Antibody design against a Methanoculleus HicB-family protein

The target is a HicB-family protein from Methanoculleus, a predicted nuclease of the RNase H fold; the sequence used may be one domain of it. Its site combines β-strands bearing aromatic side chains, a short loop and a helix rich in glutamate.

Target sequence: MEFTVVIQKAEEGGFWAEVPALPGCYSQGETVEETLENIREAIEGHVEALRQEGQGVPPEEDLIIGRVRVSEGVA

Starting antibody Fv: VH: QVQLQQSGPELVKPGASVKISCKASGYISTFGFESWVKQRPGEGPEWIGRIVIPPDDTSSTGKFKDKATLTADKSSNTAYIHLSSLTSEDSAVYFCARSKTSYYLDYWGQGTTLTVSS VL: DIQMTQSPASLSASVGEAVTITCRLSENVLRYLAWYQQKQGKSPQLLVYRASKLAEGVPSRFSGSGSGTQFSLKINSLQPEDFGTYYCQHGLGTTLTFGGGTKLEIK

Computed backbone of the complex, before any changes:
Amino acid sequence: MEFTVVIQKAEEGGFWAEVPALPGCYSQGETVEETLENIREAIEGHVEALRQEGQGVPPEEDLIIGRVRVSEGVA
Amino acid sequence: QVQLQQSGPELVKPGASVKISCKASGYISTFGFESWVKQRPGEGPEWIGRIVIPPDDTSSTGKFKDKATLTADKSSNTAYIHLSSLTSEDSAVYFCARSKTSYYLDYWGQGTTLTVSS
Amino acid sequence: DIQMTQSPASLSASVGEAVTITCRLSENVLRYLAWYQQKQGKSPQLLVYRASKLAEGVPSRFSGSGSGTQFSLKINSLQPEDFGTYYCQHGLGTTLTFGGGTKLEIK
């Protein structure tokens, strides 16, 4: 199964990630690759915790990712 | 090297509230899991909960949900635990701990001794 | 709640001996188990994470193993500075839980 991961760069360097379908699931890394490795581990633990509580894995059906262009300002 | 410095010991009466601080210094990411751990004399550590910075997402065990409130001030790199309605059962050492991952704690504060005494 | 049982609860050993401490859990925690050492009056310190990875600066005489519901911490060639209490800890999902501890005394 796959999950959407949102990765942001920290101001001091490095990255952190969250998983929209799994509230409370986060990771950090010094590189994007390390961050993806760490979020994979966090997802595994989170999914297992949900299964042990008798809950299913939330679907991503309602997730929409959009980009919007805005004006730069005055001429 | 990350260092966590906690506020000093507290001696309070039953029914009072207390706020313990944990200031991070050194090389710290603006992202982190900041946890609080309680340890009574002769007992093992007991995880209270954590706050994830920057989203301010908190989680805690049900035992502490009405006892402890976790907050953070990102501009000062300081985390706080607010303990309310104190009883003698709340007397313990409280540690803050910070990590880059959700499943272990690699940086620990020195501990803050809380004594609730009538 | 995942129940954790450390064994033994306490043990004594001589400098130079090897010891093994175990942690059993009531539920599968995959490989997400850590070990800590706590000396009296001090905060815990991370020794092992992800079941078998040594934390920064931890001597190679420490090793962790296991997965799922049973894990072990082994200390080879015990040193005087190794006395203290050892805790296992799992972190599945958003919560962390510590074991009851194993007190290690050096003869």
């Amino acid at each position: 199964m796959e999950f959407t991961v949102v990765i942001q760069k920290a101001e001091e360097g490095g990255f952190w990630a969250e998983v929209p379908a799994l509230p409370g699931c986060y990771s950090q890394g010094e590189t994007v690759e390390e961050t993806l490795e760490n979020i994979r581990e966090a997802i595994e633990g989170h999914v297992e915790a949900l299964r042990q509580e008798g809950q299913g894995v939330p679907p991503e059906e309602d997730l929409i990712i959009g980009r919007v262009r805005v004006s730069e300002g005055v001429a | 090297q990350v260092q966590l410095q906690q506020s000093g010991p507290e001696l309070v009466k039953p029914g009072a509230s207390v706020k313990i601080s944990c200031k991070a210094s050194g090389y710290i990411s603006t992202f982190g899991f900041e946890s609080w751990v309680k340890q009574r004399p002769g007992e093992g550590p007991e995880w209270i909960g954590r706050i994830v910075i920057p989203p301010d997402d908190t989680s805690s065990t049900g035992k502490f949900k009405d006892k402890a409130t976790l907050t953070a001030d990102k501009s000062s790199n300081t985390a706080y635990i607010h303990l309310s309605s104190l009883t003698s059962e709340d007397s313990a050492v409280y540690f803050c701990a910070r990590s880059k991952t959700s499943y272990y704690l690699d940086y620990w504060g020195q501990g803050t001794t809380l004594t609730v005494s009538s | 709640d995942i129940q954790m049982t450390q064994s033994p609860a306490s043990l004594s050993a001589s400098v130079g001996e090897a010891v093994t401490i175990t942690c059993r859990l009531s539920e599968n925690v995959l490989r997400y188990l850590a070990w800590y050492q706590q000396k009296q009056g001090k905060s815990p310190q991370l020794l092992v994470y992800r079941a078998s990875k040594l934390a920064e600066g931890v001597p190679s005489r420490f090793s962790g193993s296991g997965s799922g519901t049973q894990f072990s911490l082994k200390i080879n060639s015990l040193q005087p500075e190794d006395f203290g209490t050892y805790y296992c800890q799992h972190g599945l999902g958003t919560t962390l839980t510590f074991g009851g501890g194993t007190k290690l005394e050096i003869k």

Numbering is sequential along each chain. Antibody residues are marked VH or VL, and unmarked residues belong to the target. All structures and outcomes here come from computational prediction of the interface, and none is measured.

At the start, VH CDR-H1 and CDR-H2 lie against W16, Y26 and Q28 on the strands. VL and the CDR-H3 residue VH Y103 meet the helix between E41 and Q52. This design is the first lead.

Round 1. VH S29R/F31I/R50I with VL E27R leaves computed binding about the same. In CDR-H1, VH R29 replaces a hydrogen bond to E12 with a salt bridge to E30, while VH K100 shifts its own salt bridge from E30 to E34. VH I31 touches A10 and Q28 but loses the phenylalanine's contacts with W16, Y26 and S27. VH I50 cannot keep the arginine's hydrogen bond to the G24 backbone, and VL R27 still rests against Q52. Gains and losses may cancel, and the changes are not kept.

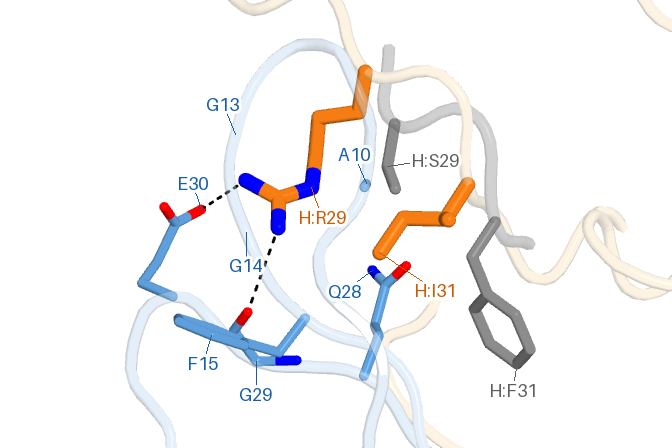
VH S29R/F31I near target A10, Q28 and E30, with old side chains in gray, new ones in orange and target residues in blue. These views use one predicted model apiece and draw its polar contacts as dashes; the text follows the consensus of the predictions, so the two can differ.

Round 2. VL Y32F gives a predicted gain. This CDR-L1 tyrosine lies on the helix, hydrogen bonding to E44 and the E41 backbone. Phenylalanine gives up both bonds and the E44 contact but stays against E41 and G45, and VH Y103 now packs against E41 too. Glycine leaves a flat patch on a helix that suits a ring, and the hydroxyl may not repay the cost of shedding its water. This design becomes the current lead.

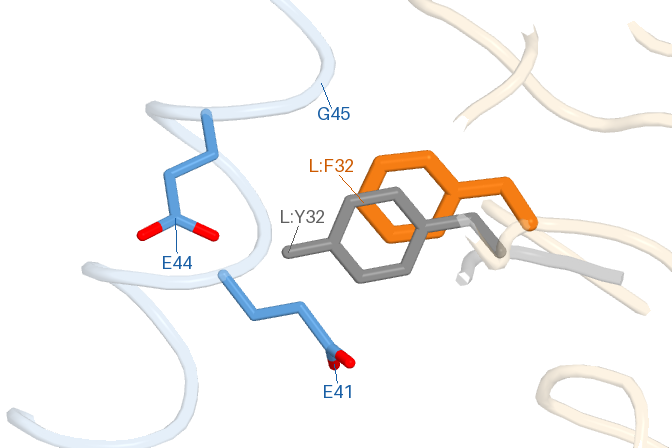
VL Y32F beside target E41, E44 and G45.

Round 3. With VH T30S, predicted affinity is essentially unchanged. Serine keeps the threonine's hydrogen bonds to E12 and adds one to the E11 backbone but, lacking the methyl group, no longer packs against E12. The exchange appears even, and the current lead stays.

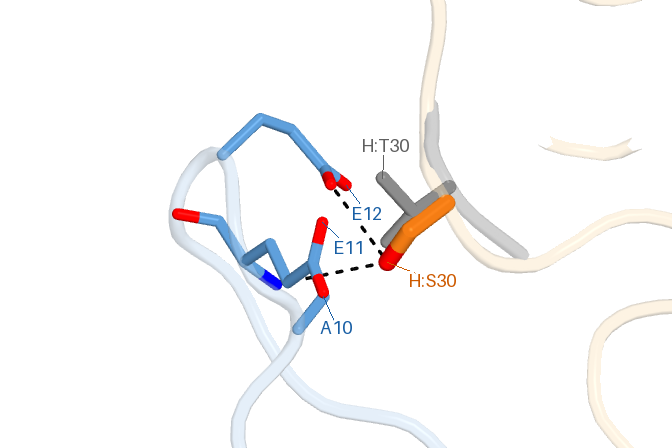
VH T30S beside target A10, E11 and E12.

Round 4. Computed binding goes up with VH I28K/T30S and VL T94I. VH K28, like the isoleucine before it, only grazes E12, and VH S30 trades the E12 contacts for a hydrogen bond to the E11 backbone. In CDR-L3, VL I94 keeps the contact with G24 and also reaches H46. Extra nonpolar packing between loop and helix is a plausible benefit, but only the serine has been tried alone, so the credit cannot be assigned. All three changes enter the current lead.

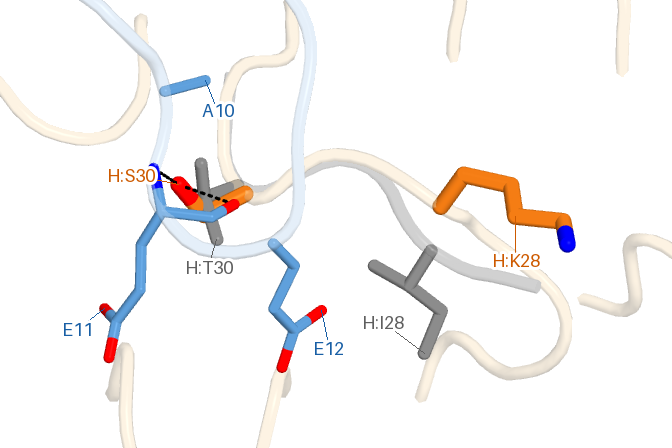
VH I28K/T30S near target A10, E11 and E12.

Round 5. VH S30R/F33Y/V52F with VL F32Y produces a large predicted loss. VH R30 moves the contact from E11 to E12. VH Y33 adds hydrogen bonds to the G24 and Y26 backbones, and VH F52 reaches W16 as well as Y26. However, VH F31 loses Y26 and S27, and VH R50 loses its bond to G24, suggesting that the larger side chains crowd their neighbors. VL Y32 regains the E44 bond but leaves G45, undoing the change from round 2. Any of the four may contribute, and none is kept.

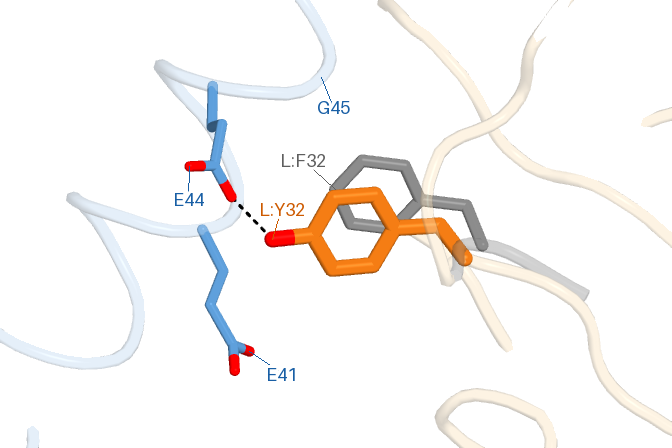
VL F32Y beside target E41, E44 and G45.

Round 6. VH K28I/D56G/Y103F makes no clear difference to computed binding. VH I28 loses the lysine's marginal contact with E12, and VH position 56 in CDR-H2 has no lasting contact as either residue. VH F103 gives up the hydrogen bond to E41 while packing against both E41 and A42. The current lead is retained.

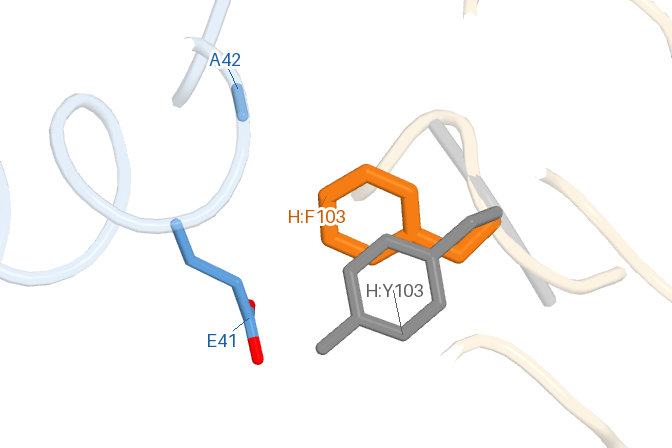
VH Y103F beside target E41 and A42.

Round 7. VH F31L is computed to be about neutral. The phenylalanine spans W16, Y26, S27 and Q28, whereas leucine keeps Q28 and turns toward A10, G14 and F15. The hydrogen bond from VH S30 to E11 and the contact of VL L30 with E44 disappear. The strand surface seems to accept a hydrophobic side chain in more than one arrangement. The change is set aside.

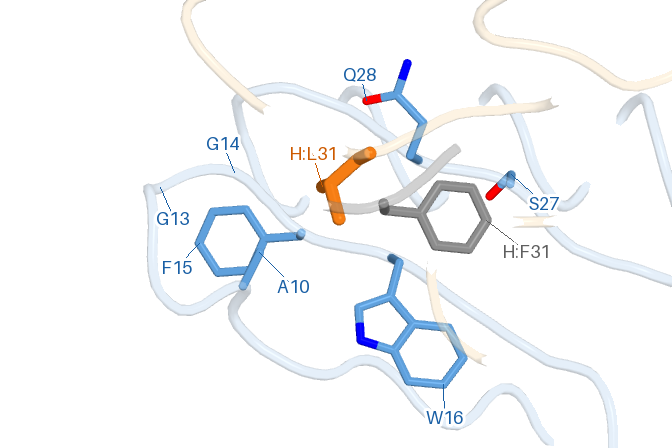
VH F31L among target A10, G14, F15, W16 and Q28.

Round 8. Predicted affinity holds steady with VH Y103F alone. As in round 6, the ring lies against E41 and A42 without the hydrogen bond to E41. The hydroxyl therefore appears dispensable in this setting, though removing it brings no advantage, and the current lead keeps its tyrosine.

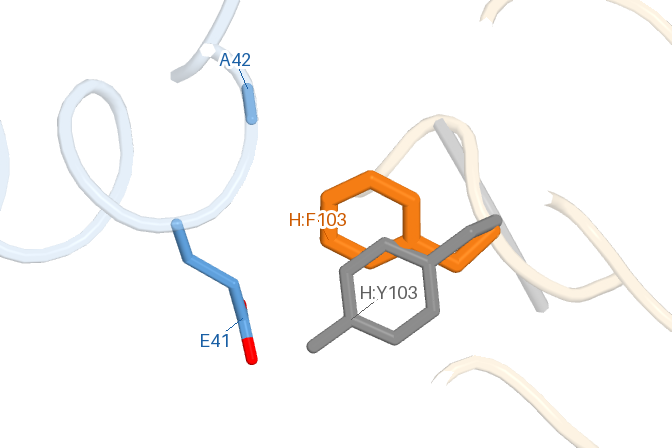
VH Y103F against target E41 and A42.

Round 9. VH S30N leaves computed binding level. Asparagine preserves the serine's hydrogen bond to the E11 backbone and adds further bonding and packing with that residue. Such polar contacts probably compete with water and yield little net benefit. Serine stays.

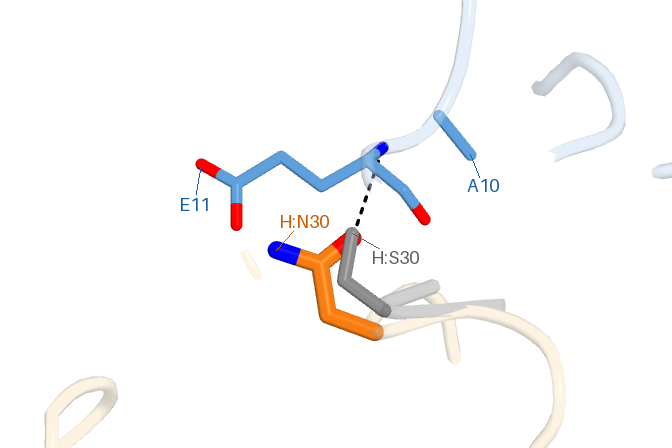
VH S30N beside target A10 and E11.

Round 10. VH Y103H with VL R31H/I94V brings neither a predicted gain nor a loss. VH H103 only brushes E41 and A42. VL H31 still touches E41 but loses the arginine's salt bridges to E41 and E44, and the shorter VL V94 keeps G24 without reaching H46. The thinner contacts do not explain the level outcome, and they caution against crediting round 4 to the H46 contact alone. The current lead stands.

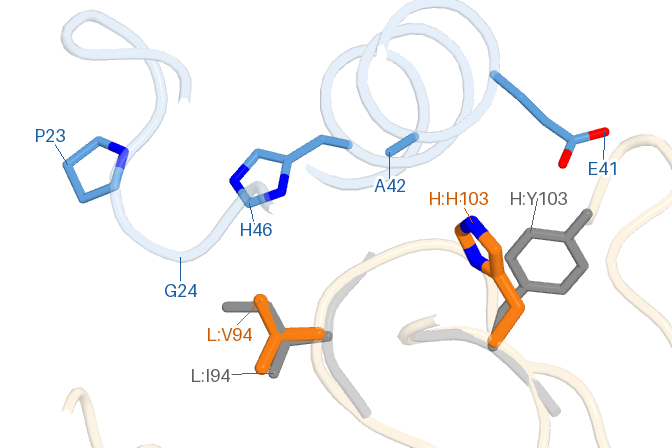
VH Y103H and VL I94V near target G24, E41, A42 and H46.

Round 11. Computed binding goes down with VL L92Q. This CDR-L3 leucine covers G45, E48 and A49, where glycine and alanine leave room for a nonpolar side chain on the helix. Glutamine abandons that patch and hydrogen bonds to Q52, while VL L30 loses E44 and VL I94 loses G24. A polar amide seems a poor substitute for hydrophobic cover, and leucine is retained.

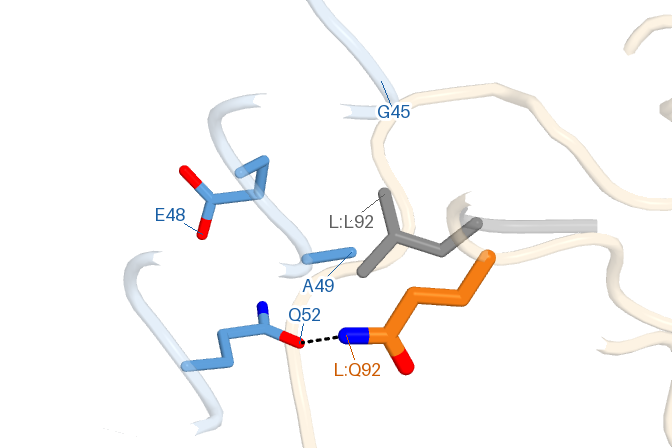
VL L92Q beside target G45, E48, A49 and Q52.

Round 12. VH F31L/G32A/D56G/D106H yields a better predicted binder. VH L31 now sits on W16 and Y26, and the other three positions have no lasting target contact before or after. CDR-H1 rearranges: VH S29 hydrogen bonds to Q28, and VH S30 leaves E11 to pack against F15 and bond to its backbone. VL R31 loses its packing with E41 and its salt bridge to E44.

The leucine alone is neutral in round 7, so the benefit may be indirect. Alanine could restrict the loop's shape, and removing two aspartates could ease repulsion from this acidic target, but neither idea is tested separately. All four changes pass into the current lead.

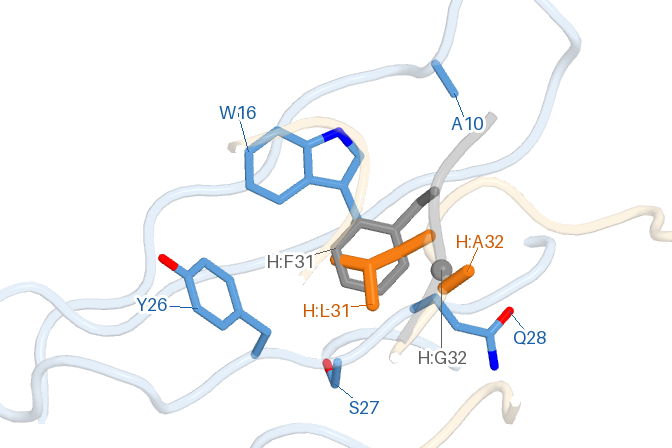
VH F31L/G32A near target W16, Y26, S27 and Q28.

Round 13. VL L92Q, made in this new background, is computed to be unfavorable. Here glutamine keeps the leucine's contacts with G45, E48 and A49, and adds a hydrogen bond to Q52 and a backbone-to-backbone bond with H46. Lost contacts thus cannot account for both glutamine results. A likelier common reason is that this patch rewards a nonpolar side chain, while an amide is costly to bury there. Leucine stays.

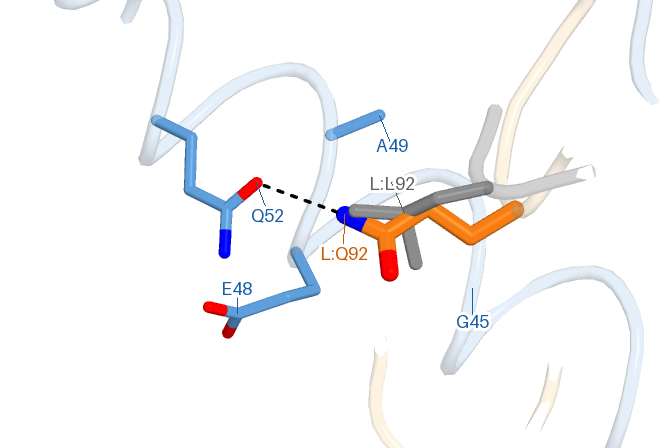
VL L92Q against target G45, E48, A49 and Q52.

Round 14. Predicted affinity decreases with VH L31F/I53T/Y103F/H106D. VH F31 regains S27 and Q28, but VH S29 loses its bond to Q28 and VH S30 returns from F15 to E11. VH F103 cannot make the hydrogen bond that the current lead's tyrosine forms with the A42 backbone. VH positions 53 and 106 remain out of steady contact. The loss fits a partial undoing of round 12, although no single change can be blamed. None is carried forward.

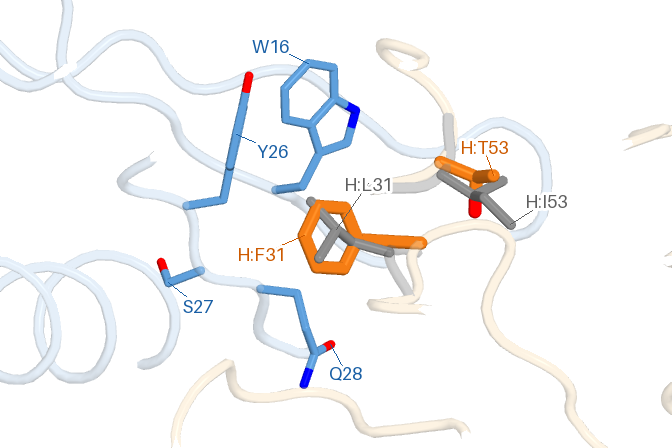
VH L31F/I53T near target W16, Y26, S27 and Q28.

Round 15. With VH F33M, computed binding goes down sharply. The phenylalanine in CDR-H1 packs against Y26, whereas methionine leaves Y26 and scarcely reaches Q28. New hydrogen bonds to Q28 from VH S30, VH L31 and VH K100 do not compensate. A flexible chain apparently cannot replace the fit of the flat phenyl ring against this tyrosine. The current lead is kept.

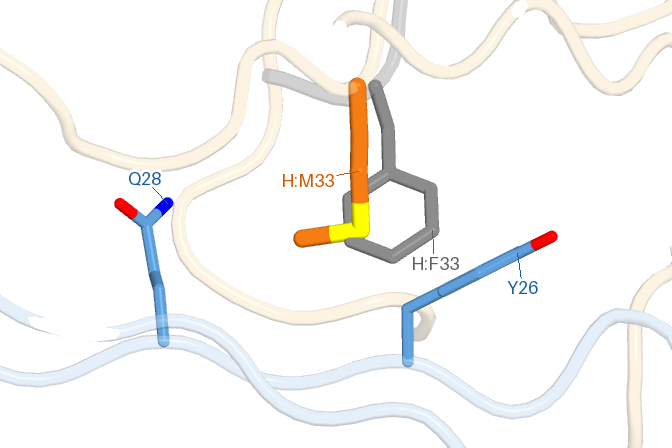
VH F33M near target Y26 and Q28.

The best design overall comes from round 12 and is a far better predicted binder than the start, with a confidently modelled interface. It carries VH I28K/T30S/F31L/G32A/D56G/D106H and VL Y32F/T94I.

Final sequence: VH: QVQLQQSGPELVKPGASVKISCKASGYKSSLAFESWVKQRPGEGPEWIGRIVIPPGDTSSTGKFKDKATLTADKSSNTAYIHLSSLTSEDSAVYFCARSKTSYYLHYWGQGTTLTVSS VL: DIQMTQSPASLSASVGEAVTITCRLSENVLRFLAWYQQKQGKSPQLLVYRASKLAEGVPSRFSGSGSGTQFSLKINSLQPEDFGTYYCQHGLGITLTFGGGTKLEIK

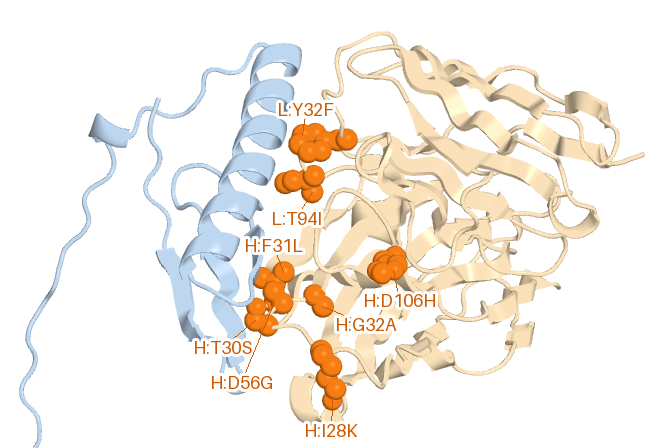
The whole final complex, with the target in pale blue, the antibody in pale orange and side chains that differ from the start as orange spheres.

The predictions favor nonpolar cover over two parts of this target. On the strands, VH F33 against Y26 has the clearest support, and VH L31, VH V52, VH P54 and VH P55 complete the packing around W16 and Y26. On the helix, they favor phenylalanine at VL 32 over E41 and G45, and leucine at VL 92 over G45, E48 and A49. The final model also has a salt bridge from VL R50 to E41 and a hydrogen bond from VH D57 to Y26, neither of them tested.

There is more latitude at VH 30, where threonine, serine and asparagine fare similarly, and at VH 103, where phenylalanine can match tyrosine, at least in the earlier background. The predictions argue against methionine at VH 33, glutamine at VL 92 and tyrosine at VL 32 and, less certainly, against enlarging several residues around Y26 at once. Extra hydrogen bonds are not by themselves a sign of better predicted binding here, especially when they come at the expense of a well-fitted nonpolar side chain.